# Designing an antibody Fv against NrdH-redoxin

The target, NrdH-redoxin from Actinomycetota, had this sequence: MEIKEVKVFTTPTCPFCVMAKDFLRTKGVDYVEKNVADDVDARQEMMELTGQAGVPVIFIDGDVVVGFNRTMLESLLTEN

The starting antibody Fv had this sequence: VH: EVQLQQSGPELVKPGASVKMSCKASGYNFTNKLMHWVKQKPGQGLEWIGYILALVGNTKYNEKFKGKATLTSDKSSSTAYMELSSLTSEDSAVYYCARLARNNYWGQGTLVTVSA VL: DIVMTQSPATLSVTPGDRVSLSCRASQSISEYLHWYRQKSHESPRLLIKYATTLESGIPSRFSGSGSGSDFTLSINSVEPEDVGVYYCQNSHGLTYTFGSGTKLEIK

Predicted starting complex, target first:
């Protein structure tokens, strides 16, 4: 299963964001990090996806994970 | 097996509202975007909007703001679309679709607006 | 608003022909362009995702190319089952816009 578009919405002081990024890195998944504290466009995009301000938010090829949820991320990365 | 099962055809009068359903099975409904798409007879596809069932958040094509309302019920894995103030321009087939890496479409719901 | 323009509107071909269908975006959408085929009385079916990635179960005679604003779907040897309407679809920036479609007919 090819993964083509992964975005991780973060803030600098978010421990679960670090965990999410480390998880993706361990799985060999490339991602674009979007810092919602500093980037107004990134913050607006996250609000359009989830309607809420909590991080991390992970976008994977049209699917969304709110918060760091290892089981849900594993499932999405292994979907056929 | 993934399925998106849509509610049956609707024959409705101008000025009324209609609410149709899209029941998802075979995947985790709550963390996936559900899209809705309009197709008038003999014409192309038009994106209406999406809903993220996990949190209830929606985004609409500007053309459909005020016309379409998207909702969902996580417990039944069902997405809904309500169309208000119907006119003949709303006569179309309406699809629900998952437009992610795994791409699936419902069979469509035909809406006919006739006096 | 990103407008997706497809050409030609109708394409009539003989089985075995190599064909190319064009899709142009009114502004750059990077690689976030997808191709569908819709057969008569059916829901659309994804063929190509992210401009060039062939969807599982789609025959290898289909291929996609392009990036930015100019995209092409190619069928290197058209078969009778390929009759239908082909749509491109943008997903850049959480916007989802379909092209007007190209109808493929067999002579």

The site included a target helix carrying Glu45, Glu48, Leu49 and Thr50, and a loop and strand running from Asp61 to Val66. The target's N-terminal residues and its C-terminal Met72, Leu76 and Glu79 lay alongside. Antibody residues are labelled heavy-chain or light-chain and numbered sequentially along each chain.

All structures were predicted, and every binding outcome was computed from them rather than measured. Each variant was built on the current lead and compared with it.

## 1. Heavy-chain K32T

Heavy-chain Lys32, in CDR-H1, lay against target Asp63 and Leu76 and formed a salt bridge with Glu79. Upon K32T, the complex was predicted to form more readily, and this variant became the current lead.

The threonine gave up the salt bridge but hydrogen-bonded to target Asp63, while heavy-chain Leu33 gained a backbone hydrogen bond with target Gly62. A short polar side chain probably let the loop settle against the target's strand.

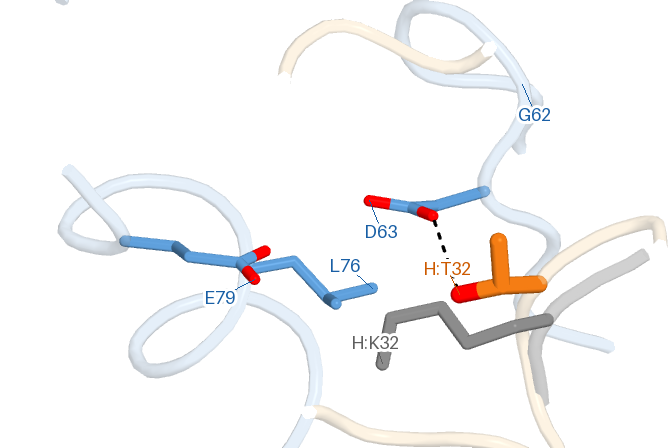
Heavy-chain K32T beside target Gly62, Asp63, Leu76 and Glu79, with the old side chain gray, the new one orange and the target's residues blue. These views use one predicted model apiece and draw its polar contacts as dashes; a bond that most other predictions lack is treated as absent in the text.

## 2. Heavy-chain A100S

Heavy-chain Ala100, in CDR-H3, rested on target Gly62. With A100S in place, the binder was expected to hold the target as before, so alanine stayed.

The serine only grazed target Asp61 and Gly62. Its hydroxyl found no steady partner and apparently added little.

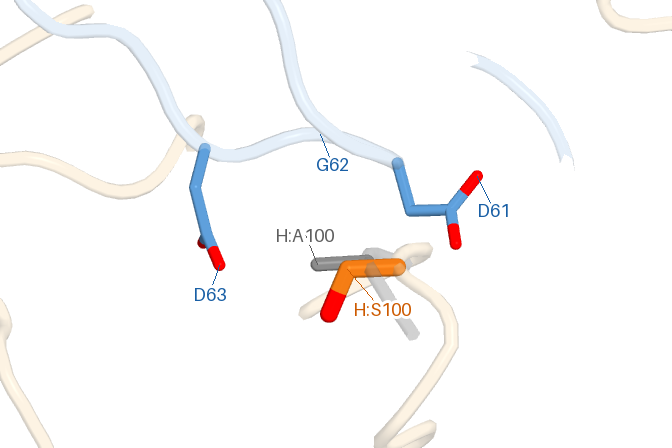
Heavy-chain A100S beside target Asp61, Gly62 and Asp63.

## 3. Heavy-chain L99K and A100S, light-chain E31R

Here heavy-chain A100S, next to target Gly62, was joined by swaps at heavy-chain Leu99 and light-chain Glu31, neither of which had a steady target contact. The variant likely ranked alongside the current lead as a binder and was not kept.

Heavy-chain Ser100 now hydrogen-bonded to target Asp63, and light-chain Arg31 to the backbone of target Lys4, while heavy-chain Lys99 hardly reached the target. However, heavy-chain Arg98 lost its salt bridge to target Asp63, and heavy-chain Arg101 its backbone bond to target Asp61. Gains and losses may have cancelled.

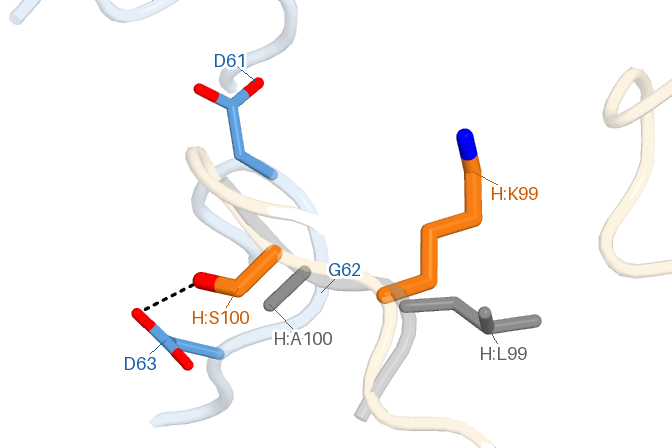
Heavy-chain A100S and L99K beside target Asp61, Gly62 and Asp63.

## 4. Heavy-chain N103D

Heavy-chain Asn103, in CDR-H3, made no lasting contact with the target. The modeled complex suggested that N103D did not change binding, and the current lead stood.

The aspartate also stayed clear of the target. Nearby, heavy-chain Arg101 traded contact with target Glu79 for a salt bridge to Asp63, seemingly an even exchange.

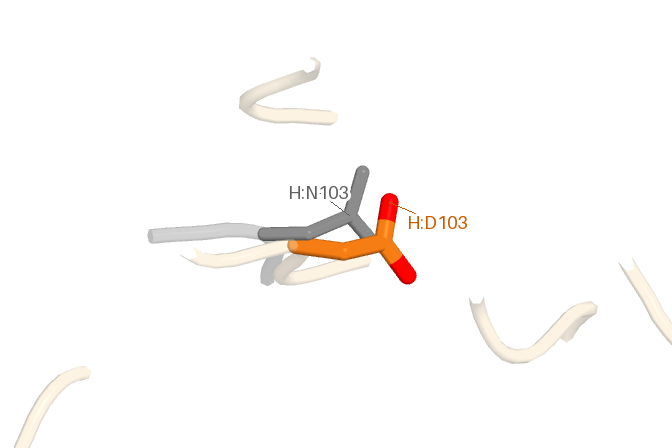
Heavy-chain N103D, with no target residue close enough to be drawn.

## 5. Heavy-chain N28T, L52I and V55N

Heavy-chain Asn28 brushed target Met72, while in CDR-H2, Leu52 sat against target Val64 and Val55 against target Thr50. These swaps were predicted to leave the binder far less able to bind, and they were dropped.

Heavy-chain Thr28 remained peripheral, Ile52 left target Val64, and Asn55 hydrogen-bonded to the backbone of target Thr50. The CDR-H1 bonds to target Asp63 and Gly62 disappeared. Poorer nonpolar packing may have unseated both loops, though no single swap could be blamed.

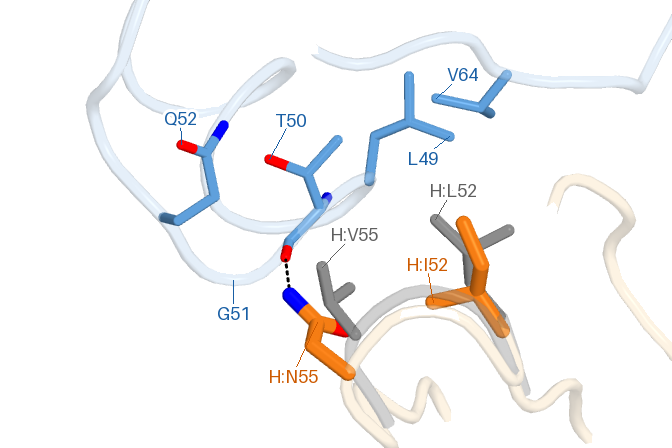
Heavy-chain L52I and V55N beside target Leu49, Thr50, Gly51, Gln52 and Val64.

## 6. Heavy-chain L33F

In the current lead, heavy-chain Leu33 touched target Leu49 and made the backbone bond with Gly62. With L33F, predicted binding got worse, so leucine was retained.

The phenylalanine reached both Leu49 and Val64 of the target, but the Gly62 bond was lost, as was the bond from heavy-chain Thr32 to target Asp63. The larger ring probably pushed CDR-H1 out of position.

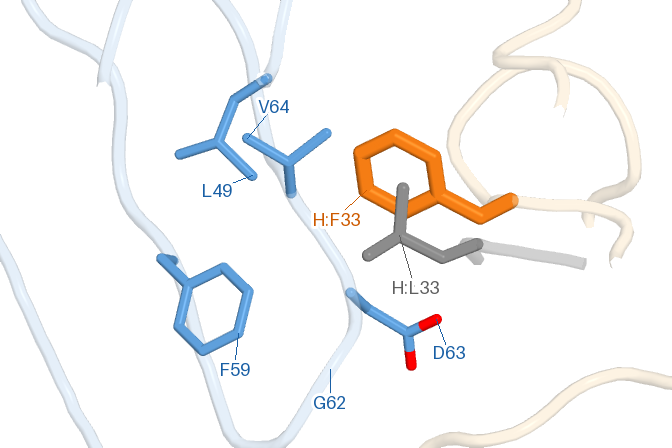
Heavy-chain L33F beside target Leu49, Phe59, Gly62, Asp63 and Val64.

## 7. Heavy-chain N31H and L54I, light-chain G93R

Heavy-chain Asn31 hydrogen-bonded to the backbone of target Val64 and touched Met72, and heavy-chain Leu54 leaned on target Val66. Light-chain Gly93, in CDR-L3, had no steady contact. Upon these swaps, the complex was predicted to form more readily, and all three entered the current lead.

Heavy-chain His31 kept the asparagine's contacts, and Ile54 eased away from target Val66. Light-chain Arg93 formed salt bridges with target Asp41, Glu45 and Glu48 and hydrogen-bonded to the Asp41 backbone. A positive charge against this acidic helix was the most plausible source of the gain, but it was never tested alone.

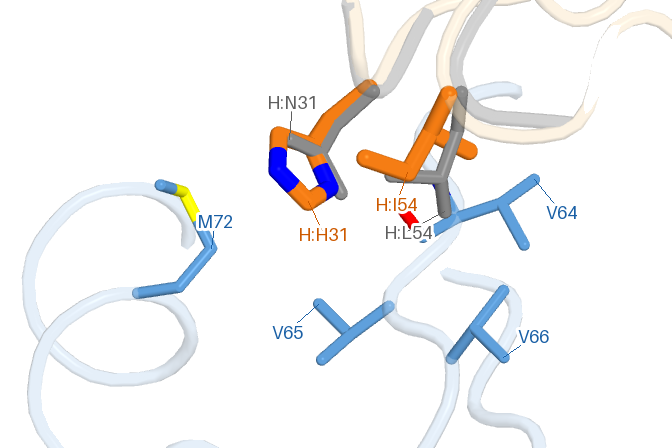
Heavy-chain N31H and L54I beside target Val64, Val65, Val66 and Met72.

## 8. Light-chain Y32Q

Light-chain Tyr32, in CDR-L1, lay against target Glu5. The Y32Q variant was expected to bind as tightly as before, and it was not adopted.

The glutamine hydrogen-bonded to target Glu5, while light-chain Arg93 lost its salt bridge to target Glu45. The aromatic ring appeared dispensable here.

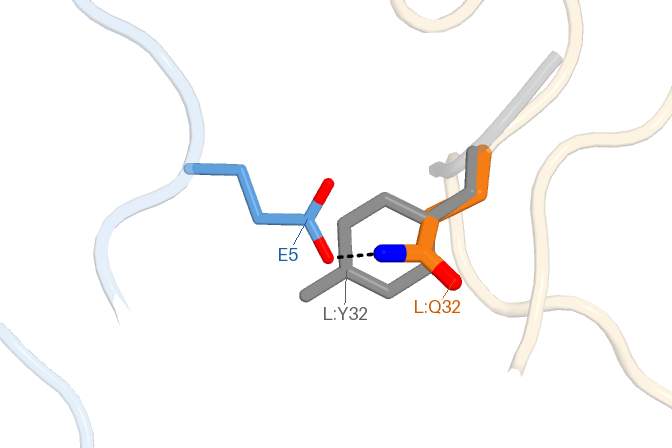
Light-chain Y32Q beside target Glu5.

## 9. Heavy-chain Y50G and I54V, light-chain Y50S

Heavy-chain Tyr50 hydrogen-bonded to the backbone of target Glu48, and heavy-chain Ile54 skimmed target Val66. Light-chain Tyr50 covered target Lys4, Glu5 and Asp61, hydrogen-bonding to the last. With these swaps, the binder likely ranked far below the current lead, which stayed in place.

Heavy-chain Gly50 had no steady contact, Val54 still skimmed target Val66, and light-chain Ser50 touched only target Lys4. Tyrosine offers both a broad surface and a hydroxyl, so removing one or both tyrosines was the probable cause.

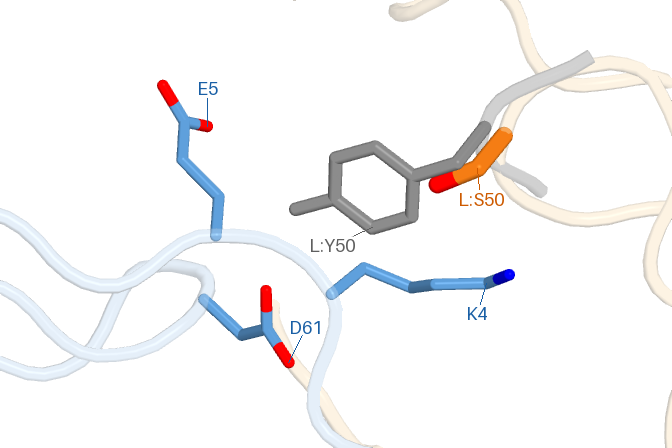
Light-chain Y50S beside target Lys4, Glu5 and Asp61.

## 10. Heavy-chain N57Y

Heavy-chain Asn57, in CDR-H2, hydrogen-bonded to the backbone of target Glu48 and Leu49 and nestled against Leu49, Thr50 and Gly51. The model suggested that N57Y loosened binding, and the swap was set aside.

The tyrosine spread across target residues 48 to 51 and kept the Glu48 bond, but not the Leu49 bond. CDR-H1 also lost its bonds to target Asp63 and Gly62. A compact amide seemed to fit this helix end better than a bulky ring.

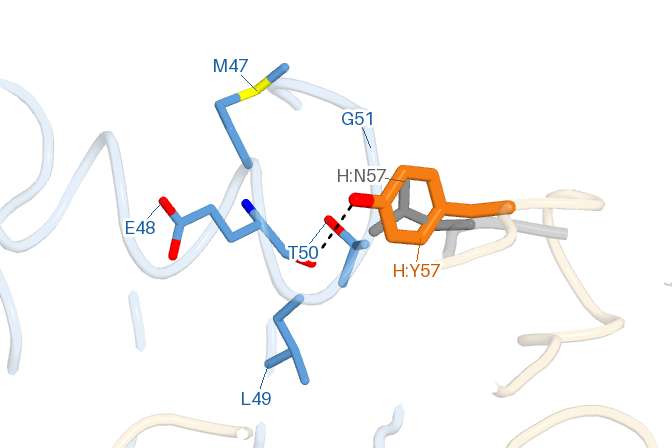
Heavy-chain N57Y beside target Met47, Glu48, Leu49, Thr50 and Gly51.

## 11. Heavy-chain N102S

Heavy-chain Asn102 had only glancing contact with target Met1, Glu79 and Asn80. N102S was predicted to leave the binder just as able to bind, and asparagine remained.

The serine hydrogen-bonded to the backbone of target Asn80. A bond to a chain terminus, which is often mobile and exposed to water, may have been worth little.

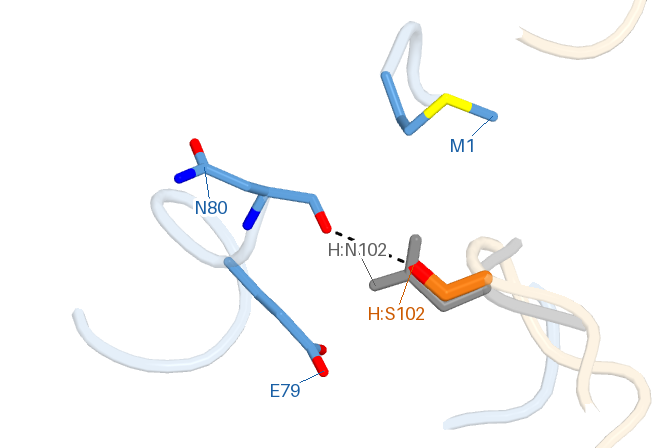
Heavy-chain N102S beside target Met1, Glu79 and Asn80.

## 12. Heavy-chain L52G and L99I, light-chain Y32H

Heavy-chain Leu52 spanned target Thr50 and Val64, heavy-chain Leu99 grazed target Asp61, and light-chain Tyr32 met target Glu5. With this combination, computed binding got much worse, and none of it was carried forward.

Heavy-chain Ile99 and light-chain His32 behaved much like their predecessors. Heavy-chain Gly52, however, lost hold of the target, and the CDR-H1 bonds to target Asp63 and Gly62 broke again. As in variant 5, losing Leu52 was a leading suspect, though it was not isolated.

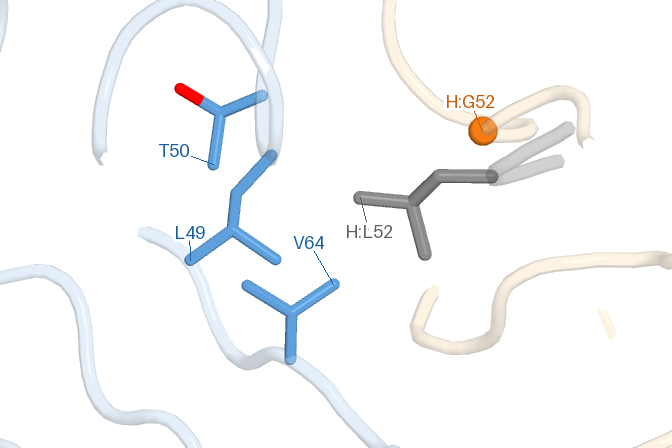
Heavy-chain L52G beside target Leu49, Thr50 and Val64.

## 13. Heavy-chain N57D

This swap changed heavy-chain Asn57, which bonded to the backbone of target Glu48 and Leu49. Upon N57D, the complex was predicted to form far less readily, so the current lead was unchanged.

The aspartate still touched target Thr50 and Gly51 but made neither hydrogen bond, and CDR-H1 lost its bonds to target Asp63 and Gly62. Aspartate resembles asparagine in shape, but its charged side chain cannot donate to backbone carbonyls. The acidic helix probably repelled it as well.

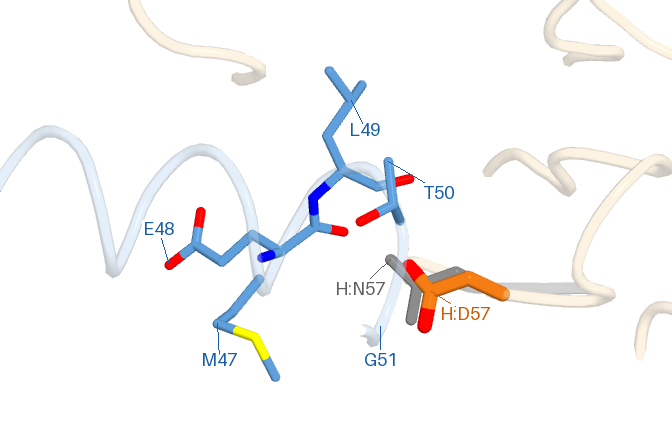
Heavy-chain N57D beside target Met47, Glu48, Leu49, Thr50 and Gly51.

## 14. Heavy-chain L99F

Heavy-chain Leu99 made only slight contact with target Asp61. With L99F, the binder was expected to bind as before, and the swap was not retained.

The phenylalanine was just as marginal, so its extra bulk apparently found nothing to grip. Light-chain Arg93 lost its salt bridge to target Glu48 at no evident cost.

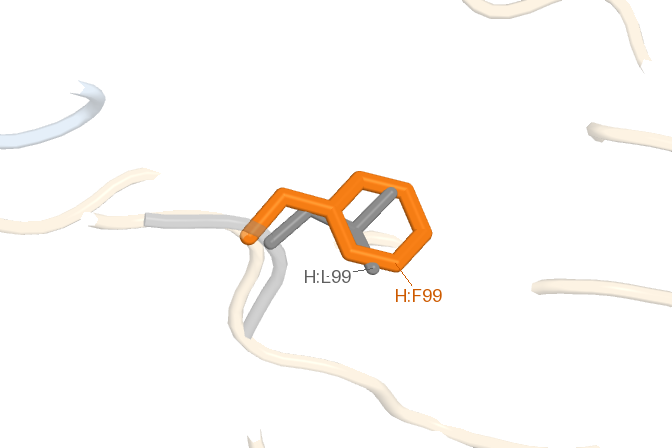
Heavy-chain L99F, with no target residue close enough to be drawn.

## 15. Heavy-chain L33Q, V55S and L99K

Heavy-chain Leu33 touched target Leu49 and bonded to the Gly62 backbone, Val55 rested on target Thr50, and Leu99 sat at the rim. This variant likely ranked below the current lead as a binder and was discarded.

Heavy-chain Gln33 kept the backbone bond but lost contact with target Leu49. Heavy-chain Ser55 hydrogen-bonded to the backbone of target Thr50, and Lys99 stayed marginal. Since L99K had appeared in a neutral variant, the loss of nonpolar packing at heavy-chain 33, 55 or both was the likelier cause.

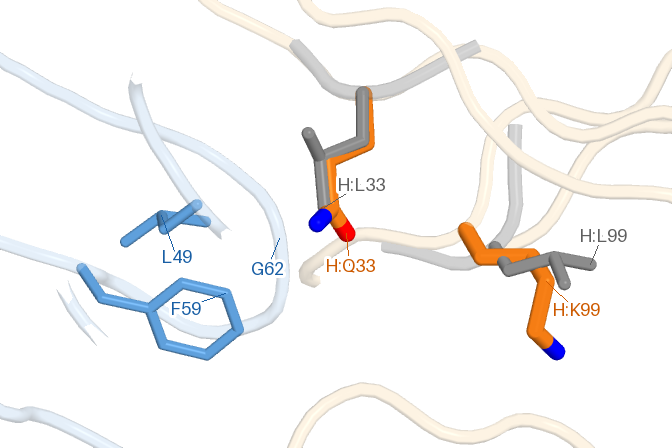
Heavy-chain L33Q and L99K beside target Leu49, Phe59 and Gly62.

## 16. Light-chain Y32N

Light-chain Tyr32 still lay against target Glu5. The modeled complex suggested that Y32N made no difference to binding, and tyrosine stayed.

The shorter asparagine scarcely reached target Glu5. Together with Y32Q, this implied that the contact contributed little.

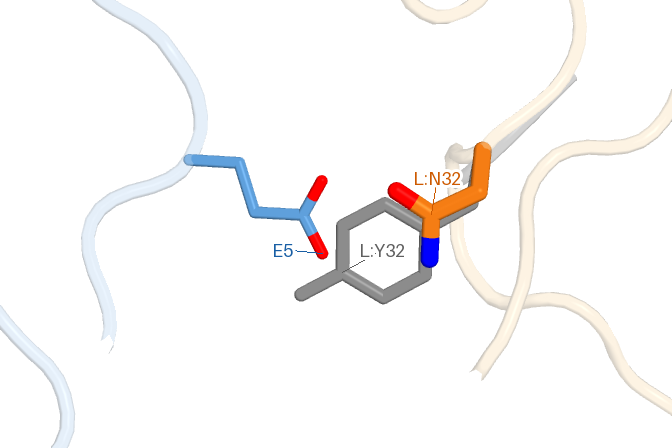
Light-chain Y32N beside target Glu5.

## The resulting design

The best design was variant 7, carrying heavy-chain N31H, K32T and L54I and light-chain G93R. It was predicted to bind far better than the starting Fv, with a confidently modeled interface.

Its sequence was: VH: EVQLQQSGPELVKPGASVKMSCKASGYNFTHTLMHWVKQKPGQGLEWIGYILAIVGNTKYNEKFKGKATLTSDKSSSTAYMELSSLTSEDSAVYYCARLARNNYWGQGTLVTVSA VL: DIVMTQSPATLSVTPGDRVSLSCRASQSISEYLHWYRQKSHESPRLLIKYATTLESGIPSRFSGSGSGSDFTLSINSVEPEDVGVYYCQNSHRLTYTFGSGTKLEIK

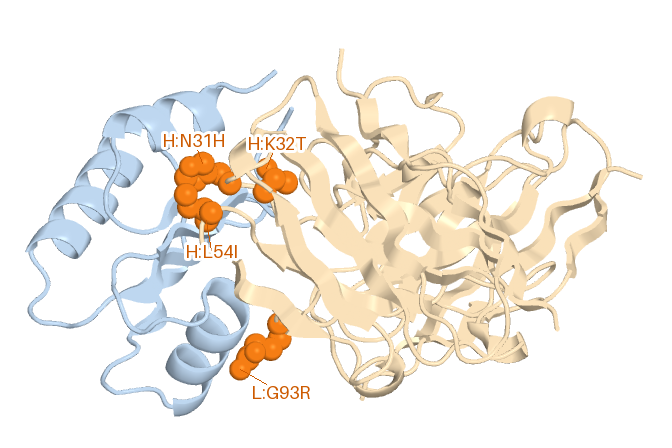
The whole final complex, with the target pale blue, the binder pale orange and the side chains that differ from the start as orange spheres.

## What this target wants from a binder

The predictions favored a CDR-H1 seated against target Gly62 to Val64, with a short, polar threonine at heavy-chain 32 and leucine at 33. At the helix end around target Glu48 and Leu49, they favored the neutral hydrogen-bond donor of heavy-chain Asn57.

Evidence from combined swaps was less direct. It favored nonpolar heavy-chain Leu52 and Val55 against target Thr50 and Val64, tyrosine at position 50 of both chains, and arginine at light-chain 93 facing the acidic helix. Heavy-chain Arg98 and Arg101 and light-chain Leu94 also made extensive contact but were never varied.

Heavy-chain 99, 100, 102 and 103 and light-chain 32 tolerated single swaps without predicted gain. The predictions argued against aromatic bulk at heavy-chain 33 or 57, negative charge at 57, and trading nonpolar packing for polar contacts. New contacts did not improve predicted binding in any variant that lost the CDR-H1 bonds to target Gly62 and Asp63.